The target is an N-terminal domain-containing protein from Gammaproteobacteria: MCNINAVTQSVYSAKNQELLDEHKQKFALSSEQWAGFRQWVEAGRKVKKGAKGCEIFMVCEKKVENEGKQEGDEDKKRQVVKSVYVFNKDHTEALEQSSQAH

The starting design is a 91-residue minibinder: QSIELLFLVLDFILELLEDEYGKEDRRLIRRIRRIVRKIKRAKNYEELAYLAAQLREFREEGYDSELIMAMVHEIEFYILEEEENYYFYFN

Structure prediction before any mutation:
């Protein structure tokens, strides 16, 4: 039931969990692992033809130059929300030349 | 994060787009391929952002494609990570 990003191992927010679970049911997907295109390639996999991605919302934090890393309100002030498409592991296949991924 | 990884990812996405649209809309595929070539020659992040915006405009033309938007997102993430010093997390 708990969907995760396959590369970062992060648990998605409750809002994104609803989107991912709806998509999983719609396309009869079983894996709890999701990632974007680049993340799947980093993991030695590529998205298969015919795959349908799920649009979710991602929070990004801008690291402001010369301010250092401050937590709290400065982090919130520099946050942006972006939509992204993520693909279930069931819609991926191993890259043929990934034998030295580690 | 390397620009080469971005180019590889865009090529994979283009391959999927060619599979989905290649027989039915060759003009769309040629337009997208041309934009990818320009991305590979881009000299700065402003040019990348402009080219990503061109890809985003396909949705305004009626192409509701996750793959086209995936290209846009990958380019925008590259810009955010490498030029604007963002890091990503989910909330």
């Amino acid at each position: 039931m708990c969907n995760i990003n396959a590369v970062t191992q992060s648990v998605y927010s409750a809002k994104n969990q609803e989107l991912l679970d709806e998509h999983k049911q719609k396309f009869a997907l079983s894996s709890e692992q999701w990632a974007g295109f680049r993340q799947w390639v980093e993991a030695g996999r590529k998205v298969k033809k015919g795959a349908k991605g799920c649009e979710i919302f991602m929070v990004c934090e801008k690291k402001v130059e010369n301010e250092g890393k401050q937590e709290g309100d400065e982090d919130k002030k520099r946050q942006v929300v972006k939509s992204v498409y993520v693909f279930n592991k069931d819609h991926t296949e191993a890259l043929e030349q990934s034998s030295q991924a580690h | 994060q390397s620009i080469e990884l971005l180019f590889l990812v865009l090529d994979f996405i283009l391959e999927l787009l060619e599979d989905e649209y290649g027989k039915e809309d060759r003009r769309l595929i040629r337009r997208i391929r041309r934009i990818v070539r320009k991305i590979k020659r881009a000299k700065n992040y402003e040019e990348l952002a402009y080219l990503a915006a061109q890809l985003r405009e396909f949705r305004e033309e009626g192409y509701d494609s996750e793959l086209i938007m995936a290209m846009v997102h990958e380019i925008e993430f590259y810009i955010l990570e490498e030029e604007e010093n963002y890091y990503f997390y989910f909330n």

The site includes a target helix carrying Phe37, Arg38 and Val41, and strands running through Met58 and Tyr85. The binder meets it with its first and fourth helices and a tail ending in a short strand and loop. All structures and binding effects here are computed, and none has been measured. Each design is made from the best design so far and compared with it, and only improvements carry forward.

## Positions 19 and 66

Does the Asp19Gln, Glu66Tyr variant lose affinity for the target? Yes, predicted affinity falls. Gln19, in the first helix, still touches the target's Lys49 but lacks the charge for the old salt bridge. Tyr66, in the fourth helix, adds a hydrogen bond to the backbone of target Ala51 and reaches Gly53 and Phe87. The lost bridge may outweigh these gains, but neither substitution is tested alone.

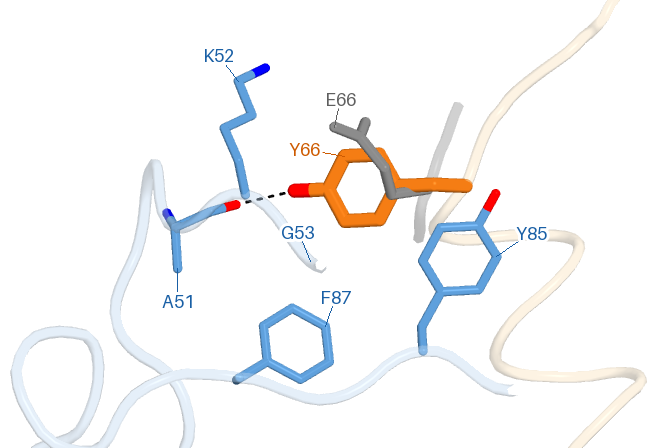
Glu66Tyr near target Ala51, Lys52, Gly53, Tyr85 and Phe87, with the old side chain gray, the new one orange and target residues blue. Here and below, any dashes link polar atoms that lie close in one sampled model; a bond that most other predictions lack is treated as absent in the text.

## Position 86

I hope you don't mind my asking, but does Tyr86Ile reduce how well the binder holds onto the target? No, the modelled hold is about the same. Isoleucine rests against the target's Lys62 as tyrosine does, though neighboring binder Asn85 loses a backbone hydrogen bond. This strand position apparently does not require a ring.

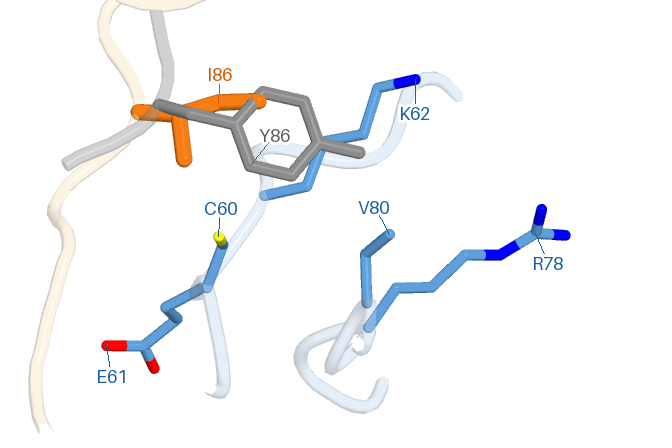
Tyr86Ile near target Cys60, Glu61 and Lys62.

## Position 74

Could you say whether the binder attaches better after Glu74Ser? No, it is predicted to attach far less well. Glutamate reaches from the fourth helix to hydrogen-bond with the backbone of target Phe37 and Arg38, while the shorter serine only grazes Arg38. Binder Leu67 and Ala70 also lose contact with Phe37, suggesting that those bonds help seat the helix.

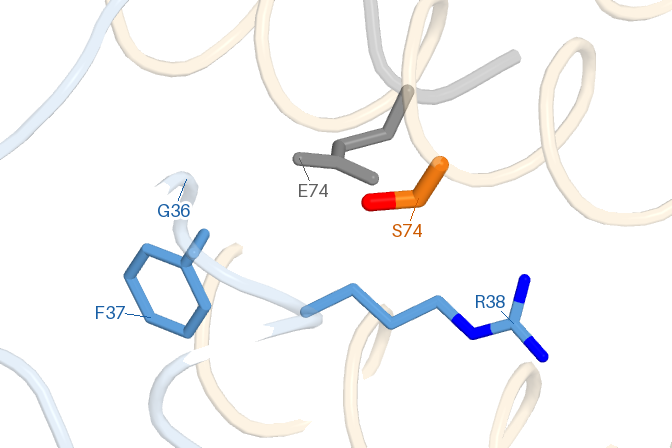
Glu74Ser near target Gly36, Phe37 and Arg38.

## Positions 16 and 90

Good or bad for binding: Leu16Glu with Phe90Tyr? Very bad, in the prediction. Leu16, in the first helix, nestles against the target's Phe37, Val47 and Lys49, and Phe90, in the tail, against its Met58. The variant has no reliable bound arrangement, so its contacts cannot be read. Burying a charge in a greasy patch is usually costly, but this pair alone cannot assign blame.

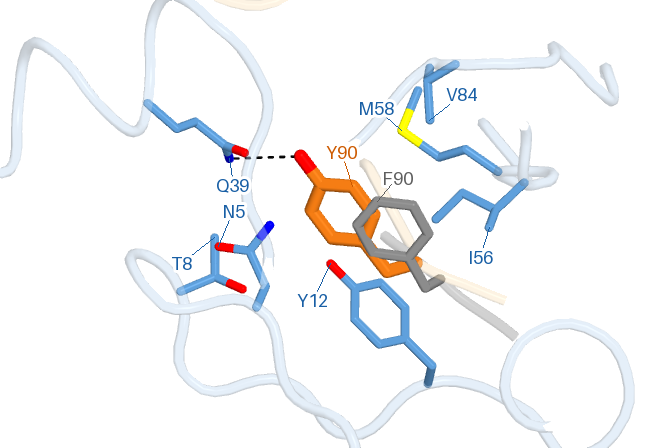
Phe90Tyr near target Asn5, Thr8, Gln39 and Met58.

## Position 1

Is binding lower or higher after Gln1Glu? Neither; predicted binding is essentially the same. Both side chains merely brush the target's Arg38. Opposite charges could attract, but no salt bridge appears, perhaps because a chain end moves too freely.

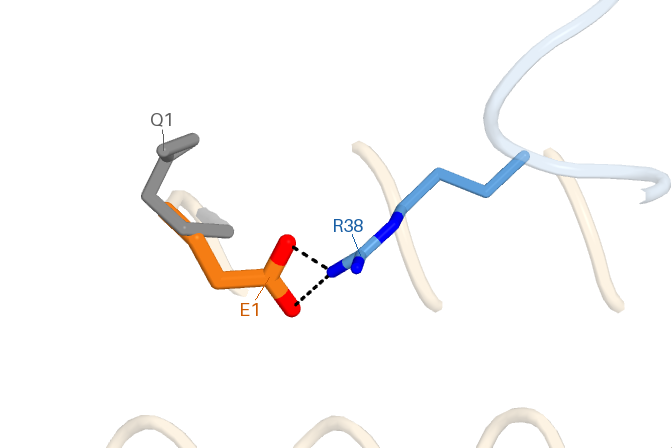
Gln1Glu near target Arg38.

## Positions 13 and 88

Does the Ile13Glu, Phe88Tyr variant lose affinity? Yes, the computed loss is large. Glu13, in the first helix, still meets the target's Phe37, but with a charged group in place of a hydrocarbon. In the strand, Tyr88 gives up phenylalanine's snug fit against target Met58 and Cys60. Both substitutions add polarity at nonpolar contacts, and either could be responsible.

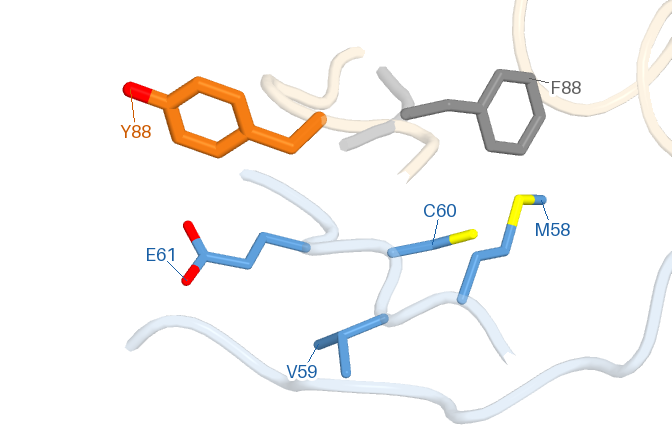
Phe88Tyr near target Met58, Val59 and Cys60.

## Positions 8 and 15

May I ask whether Leu8Glu with Glu15Gln reduces the binder's hold? Yes, the modelled hold is greatly reduced. In the first helix, position 8 only skims the target's Val41 before and after, and position 15 loses a faint contact with its Lys46. Binder Leu16 also slips off target Val47. These small changes do not explain so large a drop.

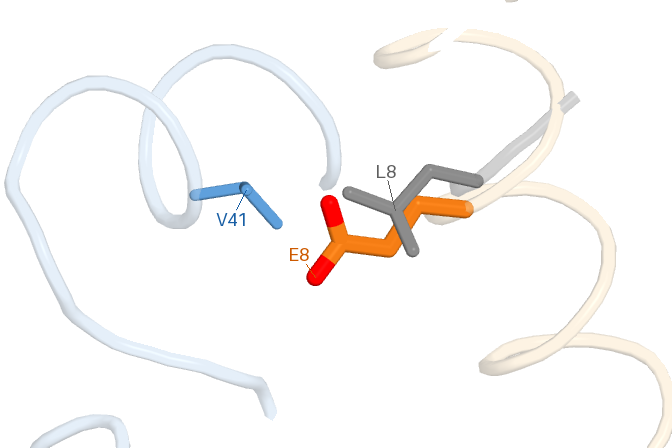
Leu8Glu near target Val41.

## Position 89

Could you be kind and say whether the binder attaches better after Tyr89Arg? No, it is predicted to attach about as before. Tyrosine lies against the target's Val59 and Glu61 and forms a backbone hydrogen bond with Val59, whereas arginine lies against its Met58. Binder Phe88 now pairs with the backbone of target Glu61, so the tail seems to slide into a comparable arrangement.

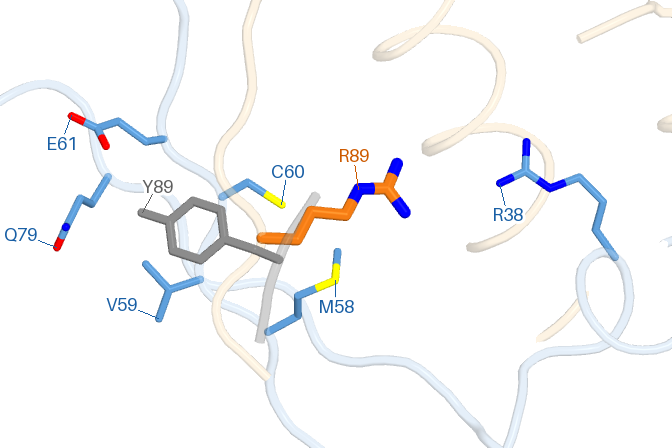
Tyr89Arg near target Met58, Val59, Cys60 and Glu61.

## Position 66

Good or bad for binding: Glu66Lys? The prediction is very bad. Glutamate sits against the target's Lys52 and Tyr85, while the lysine variant yields no trustworthy placement on the target. Repulsion from Lys52 is a plausible reason.

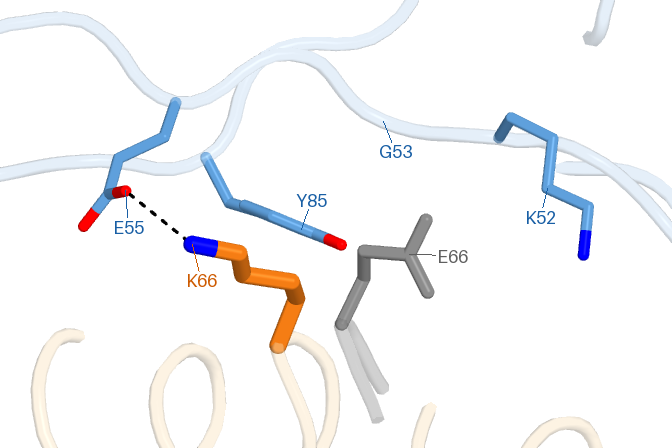
Glu66Lys near target Lys52, Gly53, Glu55 and Tyr85.

## Position 90

Is binding lower or higher after Phe90Tyr alone? Higher, as computed, and this becomes the best design so far. Tyrosine keeps the contact with the target's Met58, reaches its Asn5 and Thr8, and hydrogen-bonds to its Gln39. A hydroxyl seems to suit this polar rim. The result also points to Leu16Glu as the trouble in the earlier pair.

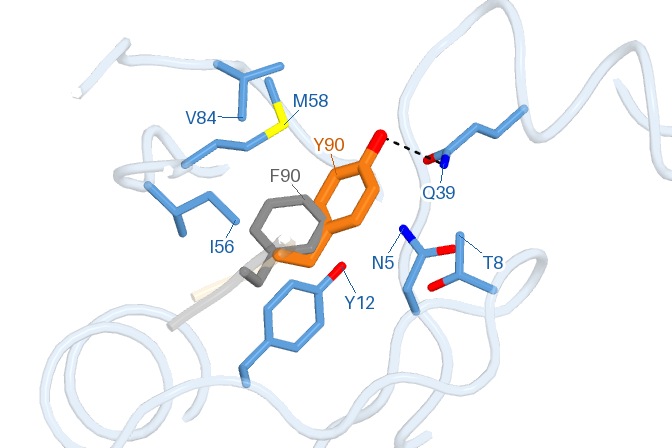
Phe90Tyr near target Asn5, Thr8, Gln39 and Met58.

## Position 86 again

Does the Tyr86Gly variant lose affinity? Yes, predicted affinity is lost. Tyrosine here covers the target's Cys60, Glu61, Lys62 and Val80, while glycine scarcely meets the surface. Since isoleucine is tolerated, the position probably needs some bulk, and glycine's flexibility may also loosen the strand.

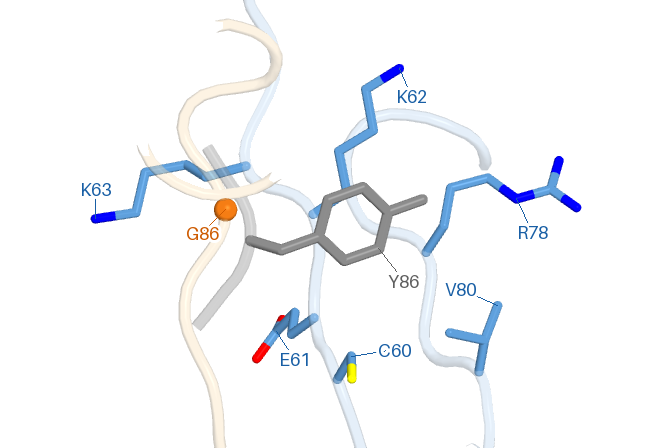
Tyr86Gly near target Cys60, Glu61, Lys62 and Val80.

## Positions 66 and 90

If you don't mind my asking, does Glu66Leu with Tyr90Lys reduce the hold? Yes, the modelled hold is much weaker. Leu66 keeps the target's Tyr85 but loses its Lys52 and a hydrogen bond to its Gly53 backbone. Lys90 abandons all of tyrosine's partners and touches target Val59 instead. The two losses cannot be weighed separately.

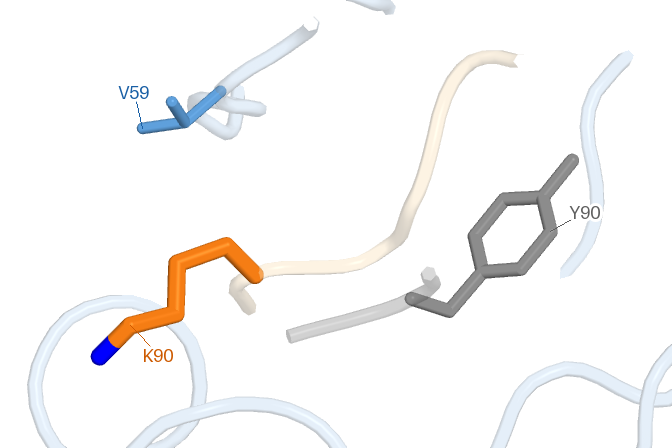
Tyr90Lys near target Val59, with the old binder laid onto the new pose.

## Positions 59 and 85

Could you say whether the binder attaches better after Arg59Lys with Asn85Asp? Yes, it is predicted to attach better, and both substitutions carry forward. Position 59, in the third helix, has no lasting target contact either way. In the loop before the strand, Asp85 turns a glancing contact into packing and a backbone hydrogen bond with the target's Lys63. That lysine may welcome a negative neighbor despite target Glu65 nearby, though neither substitution is isolated.

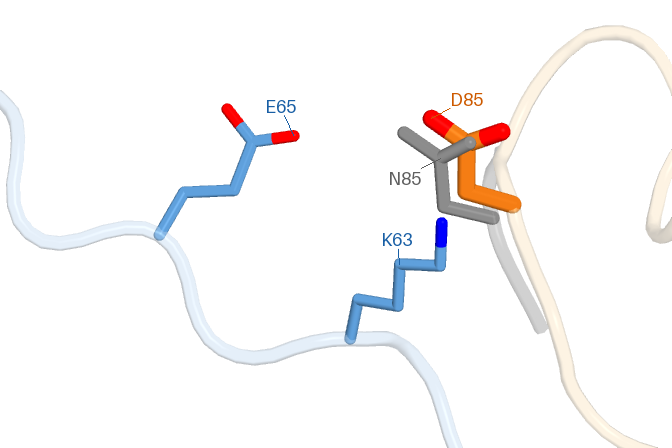
Asn85Asp near target Lys63 and Glu65.

## Positions 69 and 73

Good or bad for binding: Met69Arg with His73Gln? Good, by prediction, and the pair joins the best design so far. Both lie in the fourth helix. Arg69 packs against and hydrogen-bonds to the target's Tyr85, which methionine only brushes. Gln73 keeps histidine's contact with Tyr85 and adds hydrogen bonds to target Ser83 and the backbone of Ser83 and Tyr85. Glutamine's amide, both donor and acceptor, plausibly suits this strand edge, but the gain belongs to the pair.

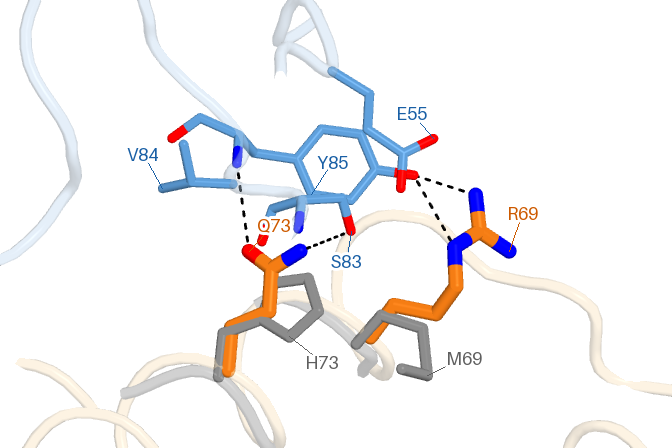
His73Gln and Met69Arg near target Ser83, Val84 and Tyr85.

## Positions 86 and 89

Is binding lower or higher after Tyr86Arg with Tyr89Trp? Lower, in the model. Arg86 trades packing along the target's Cys60, Glu61 and Lys62 for a backbone hydrogen bond with its Lys63. Trp89 moves to target Met58, Cys60 and Lys82, losing hydrogen bonds with Val59 and Glu61. The tail appears to slide again, this time at a cost that could come from either substitution.

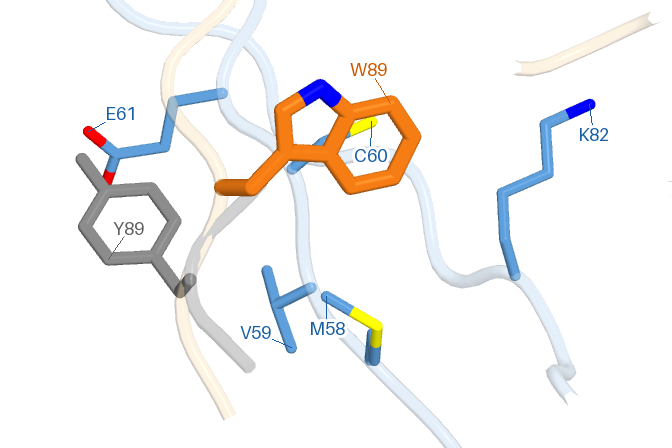
Tyr89Trp near target Met58, Val59, Cys60, Glu61 and Lys82.

## Positions 66 and 69

Does the Glu66His, Arg69Val variant lose affinity? No, predicted affinity is roughly preserved. Both new side chains touch the target's Tyr85, though the hydrogen bonds from these positions to its Gly53 and Tyr85 disappear. Those bonds seem dispensable in this combination.

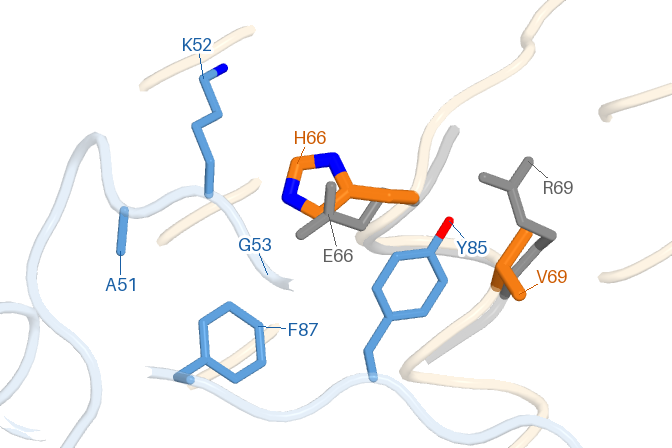
Glu66His and Arg69Val near target Lys52, Gly53 and Tyr85.

## Positions 66 and 84

Might I ask whether Glu66Asp with Glu84Lys reduces the hold? Yes, the computed hold is reduced. The shorter Asp66 hydrogen-bonds to the target's Tyr85 instead of its Gly53. Lys84, late in the fourth helix, gains a hydrogen bond with target Lys63 but brings positive charge toward a lysine-rich stretch. Several tail contacts fade, and the responsible substitution is uncertain.

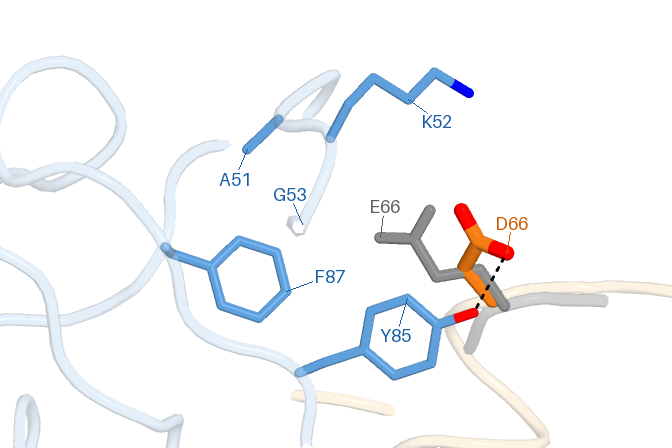
Glu66Asp near target Lys52, Gly53 and Tyr85.

## Positions 69 and 70

Could you kindly say whether the binder attaches better after Arg69Met with Ala70Val? No, it is expected to attach about as before. Met69 loses the hydrogen bond and most of its contact with the target's Tyr85. Val70 keeps alanine's contact with target Phe37 and also reaches Tyr85 and Phe87. The added packing may offset the loss.

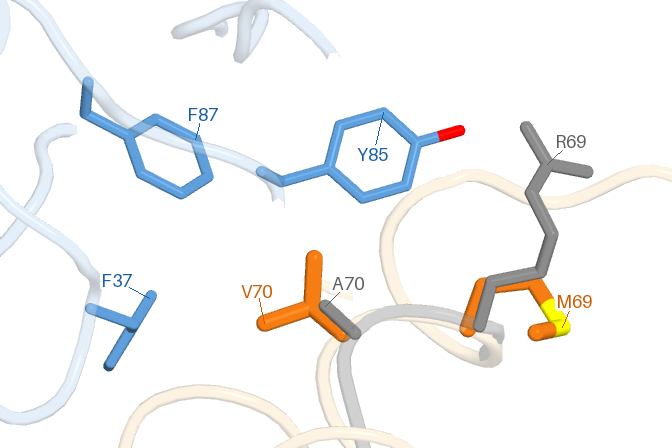
Ala70Val and Arg69Met near target Phe37, Tyr85 and Phe87.

## What the predictions favor

The best design overall carries Arg59Lys, Met69Arg, His73Gln, Asn85Asp and Phe90Tyr. It is predicted to bind far better than the start, with a confidently modelled interface: QSIELLFLVLDFILELLEDEYGKEDRRLIRRIRRIVRKIKRAKNYEELAYLAAQLREFKEEGYDSELIRAMVQEIEFYILEEEEDYYFYYN

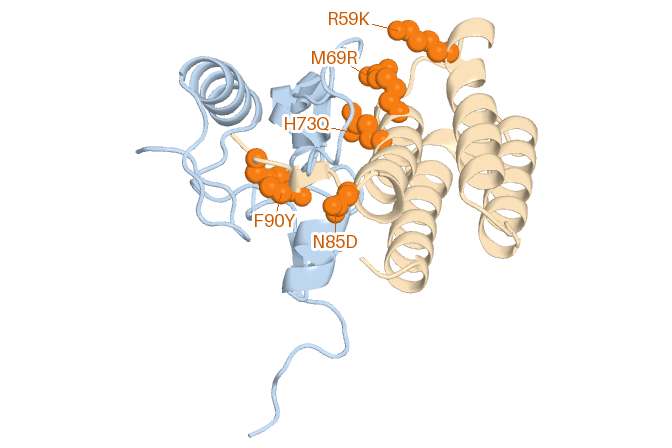
The final complex, with the target pale blue, the binder pale orange and side chains that differ from the start as orange spheres.

The predictions favor nonpolar side chains at binder positions 5, 9, 12, 13 and 16, covering the target patch around Phe37, Val41 and Val47. In the fourth helix they favor Gln73 against the target's Ser83 and Tyr85, Phe77 against its Met58 and Val84, and Glu81 paired with its Arg38. Glutamate is preferred over serine at binder position 74, although its hydrogen bonds are not evident in the final model. Position 69 appears more forgiving.

The tail does best pairing its backbone with the target strand from Val59 onward. There the predictions favor Asp85 (tested with Lys59), a bulky uncharged side chain at 86, phenylalanine at 88, and tyrosine at 90, whose hydrogen bond goes to target Arg38 in the final model.

They disfavor lysine at binder position 66 and glycine at 86. With less certainty, because the substitutions come in pairs, they also argue against acidic side chains at 8, 13 and 16, and against lysine at 84 or 90.